Substitutions in an antibody Fv designed against an actinomycete nitroreductase/quinone reductase family protein

Target sequence (possibly one domain of the protein): MTLEVPGRRTRRTTAVPLALAEHEGERYLVAILGADTHWVRNVHANGNRGVLRRGRRETVQLEEVDPGDSAPILRHYLTCAPGARPHLPVDQRAALEDFERIAPQFPVFRLSTDIPVTEKNPRDDFESGEERT

Starting heavy and light variable domains: VH: EVQLQQSGVELVRAGSSVKMSCKASGYTFTDYAMNWVKQRPGQGLEWIGYNIPEVDKTTYNEKFKGKTTLTVDKSSNTAYMQLRSLTSEDSAVYFCARLPLFGPESEFDYWGQGTTLTVSS VL: DIQMTQIPSSLSASLGDRVSISCRASQDIYNSVNWYQQKPDGTIKLLIYFTNKLQSGVPSRFSGSGSGTDYSLTISNLEQEDIATYFCQQVQKLPFTFGGGTKLEIK

Backbone model:
């Protein structure tokens, strides 16, 4: 799949092929080259938003997971994204503590569909946990 | 139309240094790591290391640290390998090969034609 | 480092034959194995990646299989152009390592 985001300097659209991981109902991207990777810096410069292209285009928010919470996601990522394996100093069989040690080096982003604010009902505080058909 | 064009045959004296090149075309240079691989006559393949142009980071096989320096010039889409303190053990064919950084798998999908290095005493 | 033991080191077969080449890894590599062909002129190309995925432009008579530590490349209906040396490679963990190679000759 591809993440599209405006370049932070040129403002032209950049496109990066990235492996997407699904874990416990959430979608994640991992910066396997670290925080200094261009797509990470471009995402931050674009308000933590981008466009996910997987046949169809989806506008997404990218929320960085606290490194204290990202270790299980990193271990799962190595299972479902083989292209990442050479870039991490641990393998998918390593103890969770080993992933906790390296987690600050590999930012993890949770993806969600970007929802326009103008569609919120001003009387509702929040809708959570309810499904509509 | 992806091409990796390597520099020509090298004949050099023991104790000297050599720098060879791998010029890339037909793809976005920063989307791939550039790998270097050694093949001694009649022998298998050894991974030397790679450079990641996206972040200008180099990773070496420990066996080749101190022997080699891997660099890139992003303006010319060219990767370089320098070998120093040459001995007869360095006589080999050297390949460059690209590795996708962000793809779902890890494979060397395109290789250069090889550069033959002969080290004379 | 992960050692890749490739057998046989050489192989002689007839046109139209089916042959298999084996690679064993010193530890589980989770299907992260590639296969390469080196022609007699020294040029190298990718045949198979991630155990069994066929590279674009490679004939379907090439196939890969395996799991865990044991992997193989199969060439069916051998053709003259298949005269080459074949290498496996693990890409699970750095340093990347290759099998010792299998030189294929046709009688």
């Amino acid at each position: 799949m591809t993440l599209e985001v405006p370049g932070r300097r040129t403002r032209r659209t950049t496109a990066v092929p990235l492996a997407l991981a699904e874990h416990e109902g959430e979608r994640y991207l991992v910066a396997i080259l670290g925080a200094d990777t261009h797509w990470v810096r471009n995402v931050h410069a674009n308000g933590n938003r981008g466009v996910l292209r997987r046949g169809r285009r989806e506008t997404v928010q990218l929320e960085e997971v606290d490194p204290g919470d990202s270790a299980p996601i990193l271990r799962h990522y190595l299972t479902c994204a083989p292209g990442a394996r050479p870039h991490l100093p641990v393998d998918q069989r390593a103890a969770l503590e080993d992933f906790e040690r390296i987690a600050p080096q590999f930012p993890v982003f949770r993806l969600s569909t970007d929802i326009p604010v103008t569609e919120k009902n001003p009387r509702d505080d929040f809708e959570s946990g309810e499904e509509r058909t | 139309e992806v091409q990796l064009q390597q520099s020509g045959v090298e004949l050099v004296r023991a104790g000297s240094s050599v720098k060879m090149s791998c010029k890339a075309s037909g793809y976005t240079f920063t989307d791939y790591a550039m790998n270097w691989v050694k093949q001694r006559p009649g022998q298998g393949l050894e991974w030397i290391g790679y450079n990641i142009p996206e972040v200008d980071k180099t990773t070496y096989n420990e066996k080749f640290k101190g022997k080699t320096t891997l660099t890139v010039d992003k303006s010319s889409n060219t990767a370089y390998m320098q070998l120093r303190s040459l001995t007869s053990e360095d006589s080999a064919v050297y390949f460059c090969a690209r590795l996708p950084l962000f793809g779902p798998e890890s494979e060397f999908d395109y290789w250069g034609q090889g550069t033959t290095l002969t080290v004379s005493s | 480092d992960i050692q890749m033991t490739q057998i046989p080191s050489s192989l002689s077969a007839s046109l139209g034959d089916r042959v298999s080449i084996s690679c064993r890894a010193s530890q589980d590599i989770y299907n992260s194995v590639n296969w390469y062909q080196q022609k007699p002129d020294g040029t190298i190309k990718l045949l198979i990646y991630f155990t069994n995925k066929l590279q674009s432009g490679v004939p379907s008579r090439f196939s890969g299989s395996g799991s865990g530590t044991d992997y193989s490349l199969t060439i069916s209906n051998l053709e003259q152009e298949d005269i080459a040396t074949y290498f496996c490679q693990q890409v699970q963990k750095l340093p990347f390592t290759f099998g010792g190679g299998t030189k294929l000759e046709i009688k």

The site comprised a strand and adjoining loop at target A15–A19, a loop-and-helix region at I32–W39, a largely helical stretch at Y77–H87, and a loop at D91–R93. Initially, the heavy chain mainly faced the first two regions and the light chain the last two. Residues are numbered sequentially along each chain. All structures and binding effects below, however plausible, were computed rather than measured.

(1) Heavy L101F + light Y30I + light S32K amounted to a large predicted loss for binding. Heavy L101, in CDR-H3, had rested on target L33. In CDR-L1, light Y30 had lain against target Q92 and R93 and hydrogen-bonded to R85 and R93, while light S32 had bonded to R85. The variant could not be placed reliably on the target. A lysine near R85 may have been repelled, but no substitution was isolated, and the starting design was retained.

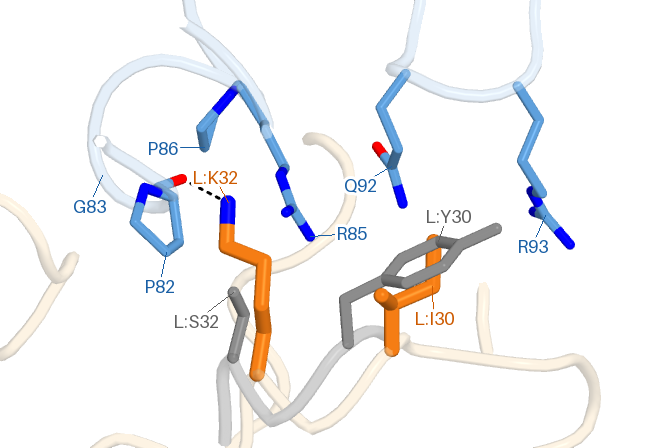
Light Y30I + light S32K near target R85, Q92 and R93, with old side chains gray, new ones orange and target residues blue. The close-ups each come from a single predicted structure, whose polar contacts are dashed; some don't hold up in repeat predictions, and the text doesn't count them.

(2) The binder was altered by heavy E54D + light I29L + light Y30R. Its predicted grip was thereby loosened, and the set was dropped. Light R30 formed a salt bridge with target D91, but replaced the tyrosine's hydrogen bond to target R93 with a close approach of like charges, a possible cost. Light L29, like the isoleucine, only grazed target R85. Heavy D54, in CDR-H2, stayed against target T37 and H38 and added a bond from its backbone to H38.

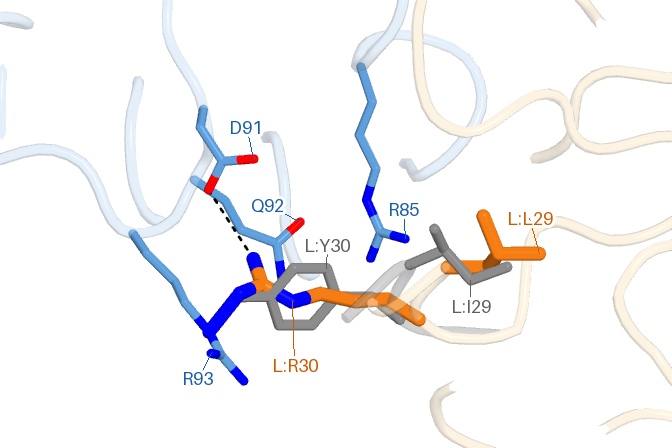
Light Y30R + light I29L near target R85, D91, Q92 and R93.

(3) Heavy P104E was flagged as probably tighter in the model than the starting design, and became the best design so far. The glutamate, in CDR-H3, preserved the proline's backbone hydrogen bond with target G83, while also lying against target A19 and bonding to the backbone of target M1. Heavy G103 gained a backbone bond with G83, although heavy F102 lost its packing against target L33. The longer reach, or a loop freed from proline's constraint, may have helped.

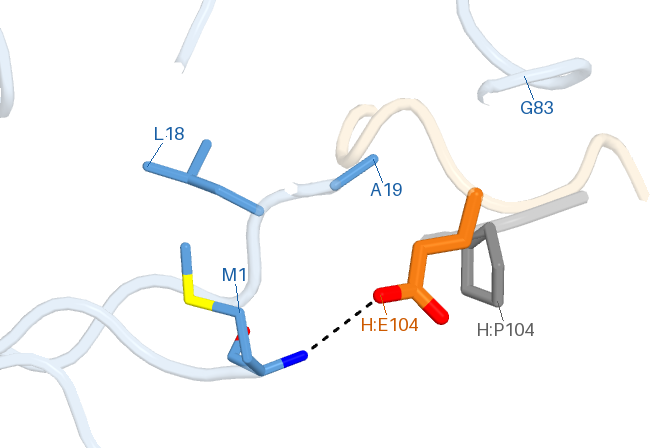
Heavy P104E with target M1, L18, A19 and G83.

(4) Heavy E54D, now alone, represented a predicted gain for binding and was carried forward. Shorter by one methylene, aspartate kept the packing against target T37 and H38 and the bond to the H38 backbone. It added hydrogen bonds to T37 and, through its own backbone, to H38, and heavy V55 settled against T37. The shorter acid apparently fitted this helix end more closely, which suggested that the light substitutions had caused the loss in variant 2.

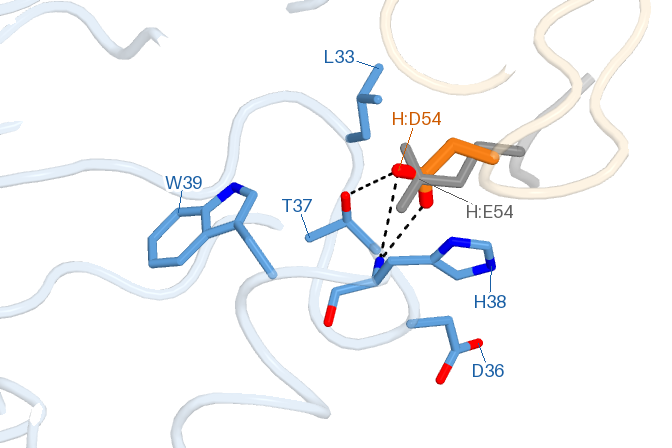
Heavy E54D with target L33, T37, H38 and W39.

(5) Heavy G103E was introduced into CDR-H3. The modelled grip slackened, and glycine was kept. The backbone hydrogen bond to target G83 disappeared, and the glutamate merely brushed target A19 and G83. New packing of heavy Y50 against target H87 apparently did not compensate for the lost bond.

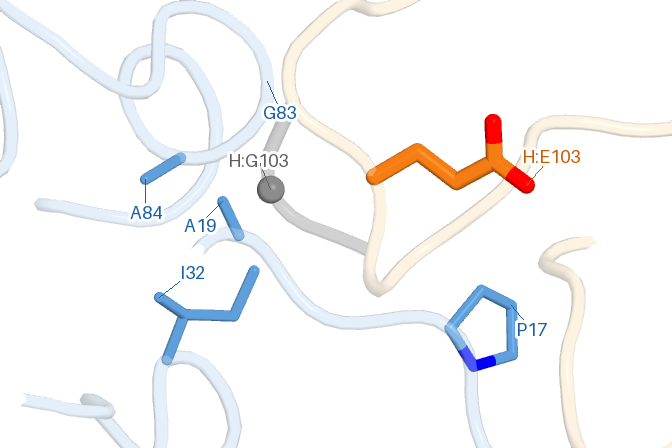
Heavy G103E near target P17, A19 and G83.

(6) Heavy D31N + heavy G103E + heavy E105Y was predicted to bind more tightly than the best design so far, and replaced it. In CDR-H1, heavy N31 bonded to the backbone of target A15, which the aspartate had scarcely reached. Heavy E103 gave up the bond to target G83 but now lay against target P17. Heavy Y105 rested on target P82, a favorable pairing of aromatic and proline rings, whereas the glutamate had only skimmed G83. Heavy F102 shifted from P17 toward target V16 and L18, and heavy D54 lost its bond to target T37. Since G103E alone had been unfavorable, its partners presumably offset or altered its effect, but their shares could not be separated.

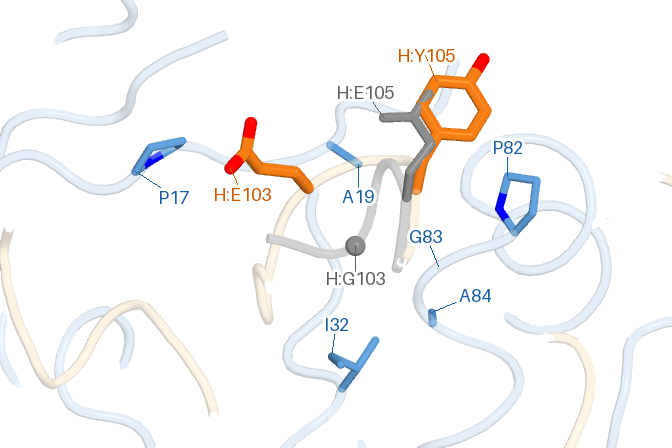
Heavy G103E + heavy E105Y near target P17, A19, P82 and G83.

(7) Heavy E103D came out as a loss for predicted binding and was discarded. The aspartate made only marginal contact with target P17, against which the glutamate had packed, and heavy E104 lost its packing against target A19. In this loop, the extra methylene seemed necessary to reach the proline.

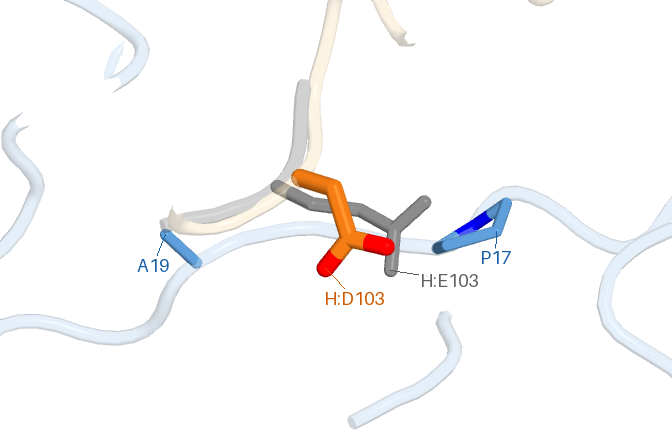
Heavy E103D with target P17 and A19.

(8) The binder received heavy T30H + heavy D54L + heavy V55N. Its computed hold was greatly weakened, and none was retained. Heavy H30 abandoned the threonine's contact with target H38. Heavy L54 still touched H38 but lost the aspartate's hydrogen bonds and its packing against target T37, while heavy N55 remained peripheral, like the valine. Heavy L101, F102 and E104 also lost contacts. Removing the polar anchor at heavy 54 was a plausible cause, though not an isolated one.

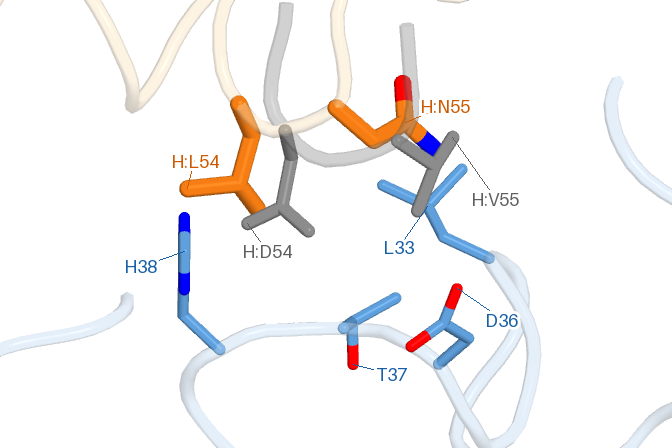
Heavy D54L + heavy V55N near target L33, D36, T37 and H38.

(9) Heavy D54Y was marked as probably far looser in the model than the best design so far, and was set aside. Tyrosine lay against target H38 and W39 and bonded to the W39 backbone, but gave up the bonds to H38. Heavy N31 lost its bond to target A15, and heavy L101 its packing against target L33, suggesting that the ring disturbed neighboring loops.

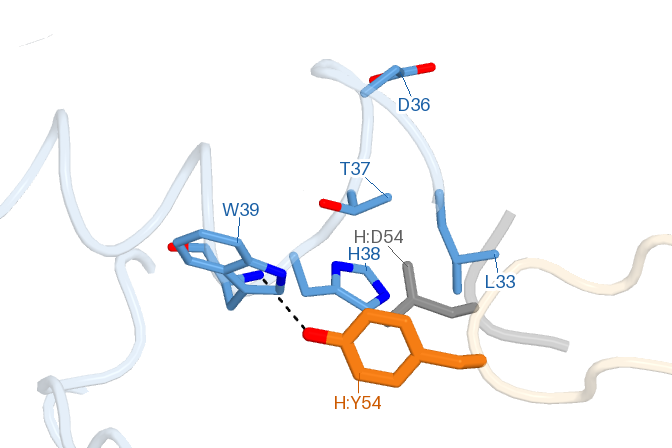
Heavy D54Y with target T37, H38 and W39.

(10) Heavy D54S proved a large loss for predicted binding and was not adopted. Serine hardly reached target L33 or H38, and the aspartate's bonds and packing vanished. Heavy E103 found target I32 and Y77, but heavy N31 lost its bond to target A15, and heavy F102 withdrew from target L18 and L33. Bulk therefore could not be the only problem at heavy 54; the hydrogen bonding to H38 seemed to matter.

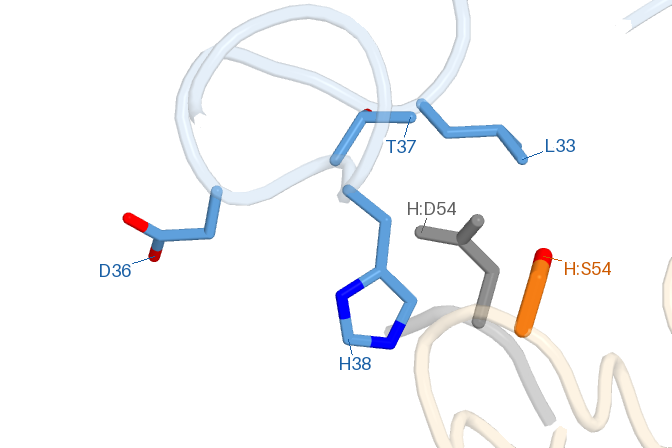
Heavy D54S with target L33, T37 and H38.

(11) CDR-H3 was modified by heavy S106A. The expected grip stayed about as it was, so serine remained. A hydrogen bond to the backbone of target G83 was exchanged for packing against the same residue. Either the hydroxyl contributed little or the new contact made up for it.

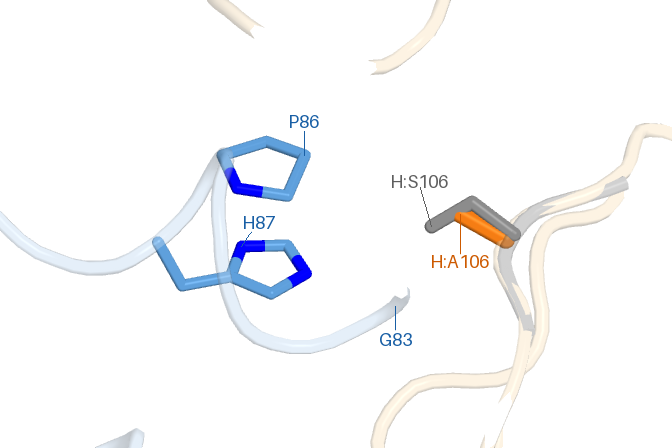
Heavy S106A near target G83, P86 and H87.

(12) Heavy L99I was probably indistinguishable in predicted binding from the best design so far, which stood. Leucine, at the base of CDR-H3, had only grazed target H87, and isoleucine made no lasting contact with the target. There was apparently little to lose here.

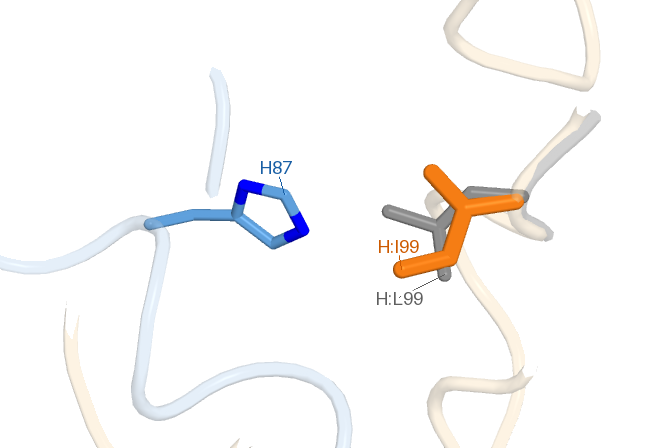
Heavy L99I near target H87.

(13) Heavy N31D + heavy D54S + heavy L101D constituted a large predicted loss for binding and was dropped. Heavy D31 lacked the bond to the target A15 backbone, heavy S54 again lost the bonds to target H38, and heavy D101 no longer packed against target L33, a nonpolar partner ill suited to a carboxylate. Heavy F102 also shed much of its packing. D54S had been very unfavorable alone, so the cost of the other two remained unknown.

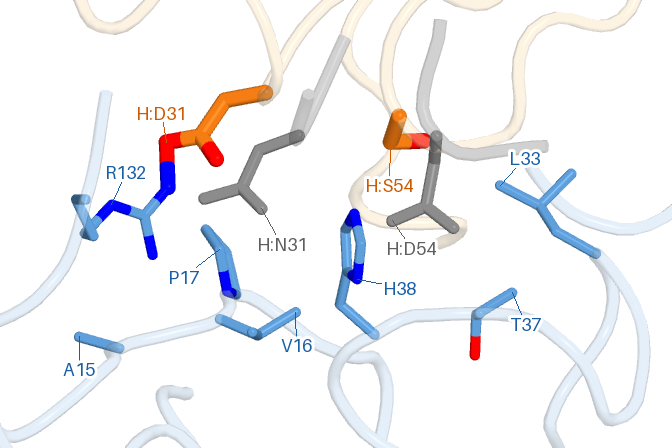
Heavy D54S + heavy N31D near target A15, P17, T37 and H38.

(14) The binder was changed by heavy D54E. Its predicted grip eased, and aspartate was kept. Glutamate packed against target L33, T37 and H38 and still bonded to the H38 backbone, but the bond from its own backbone was gone. Heavy L101 lost its packing against L33, and heavy F102 against target W39. As in variant 4, length appeared to matter even at equal charge.

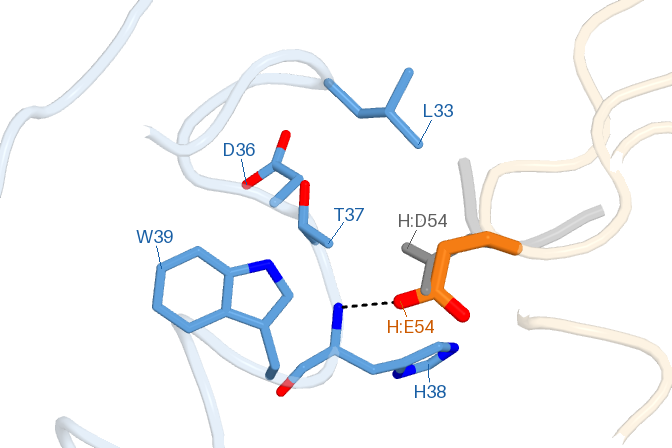
Heavy D54E with target L33, T37, H38 and W39.

(15) Heavy V55L was modelled as probably level with the best design so far and was not taken up. Valine had sat at the fringe of target L33, D36 and T37, whereas leucine reached D36 and packed against it. A nonpolar contact with an acidic loop residue presumably offered little.

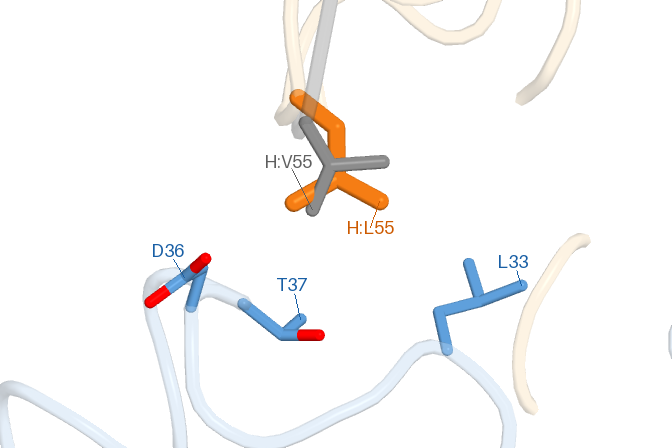
Heavy V55L with target L33, D36 and T37.

(16) Light V91I was essentially neutral for predicted binding, and valine stayed. Both side chains, in CDR-L3, only brushed target P86, so the added methylene found no substantial new contact.

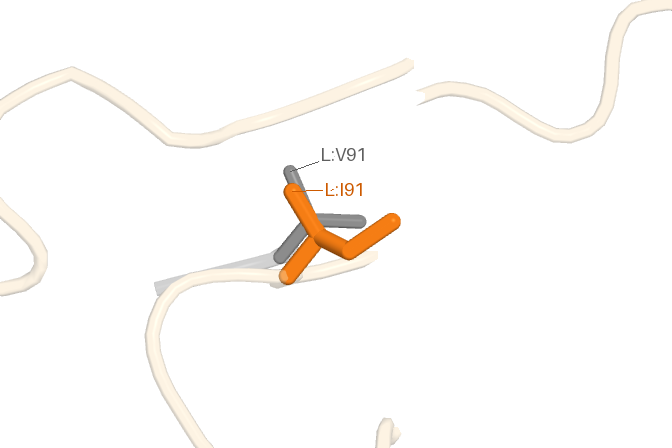
Light V91I, with no target residue close enough to be drawn.

(17) Light F50L was made in CDR-L2. The computed grip was thereby loosened, and phenylalanine was retained. Leucine still met target P82, but heavy Y105 lost its packing against that proline, and heavy E104 against target A19. The aromatic ring may have both covered P82 and supported the adjacent CDR-H3.

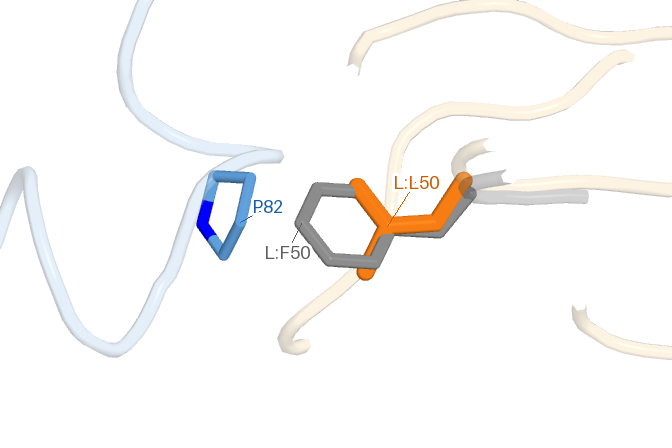
Light F50L with target P82.

The best design overall was variant 6, carrying heavy D31N + E54D + G103E + P104E + E105Y with an unchanged light chain. It was predicted to bind far better than the starting design, with a confidently modelled interface.

Final sequences: VH: EVQLQQSGVELVRAGSSVKMSCKASGYTFTNYAMNWVKQRPGQGLEWIGYNIPDVDKTTYNEKFKGKTTLTVDKSSNTAYMQLRSLTSEDSAVYFCARLPLFEEYSEFDYWGQGTTLTVSS VL: DIQMTQIPSSLSASLGDRVSISCRASQDIYNSVNWYQQKPDGTIKLLIYFTNKLQSGVPSRFSGSGSGTDYSLTISNLEQEDIATYFCQQVQKLPFTFGGGTKLEIK

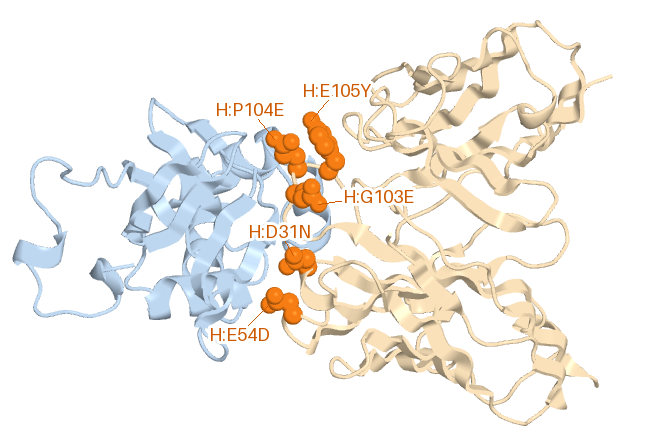
The final complex, with the target pale blue, the binder pale orange and side chains differing from the start as orange spheres.

For this target, the predictions most clearly favored aspartate at heavy 54, hydrogen-bonded to target H38; glutamate was worse, and serine and tyrosine far worse. They also favored glutamate over proline at heavy 104, beside target A19 and G83, and the combination of heavy N31, E103 and Y105, facing target A15, P17 and P82, respectively. Target P82 appeared to prefer an aromatic ring at light 50.

The remaining interface was not tested residue by residue. It placed nonpolar heavy I52, L101 and F102 around target L33, with F102 also covering V16, L18, T37 and W39. Heavy T30 met target H38, heavy Y50 met H87, light L94 and F96 covered P86, light Y30 lay against Q92 and R93, and light Q92 bonded to target R85 and Q92.

The predictions disfavored glutamate at heavy 103 without its partners, and aspartate there even with them. Combined variants also cautioned, less firmly, against positive charge in CDR-L1 near target R85 and R93. Conservative substitutions at heavy 55, 99 and 106 and light 91 made little predicted difference.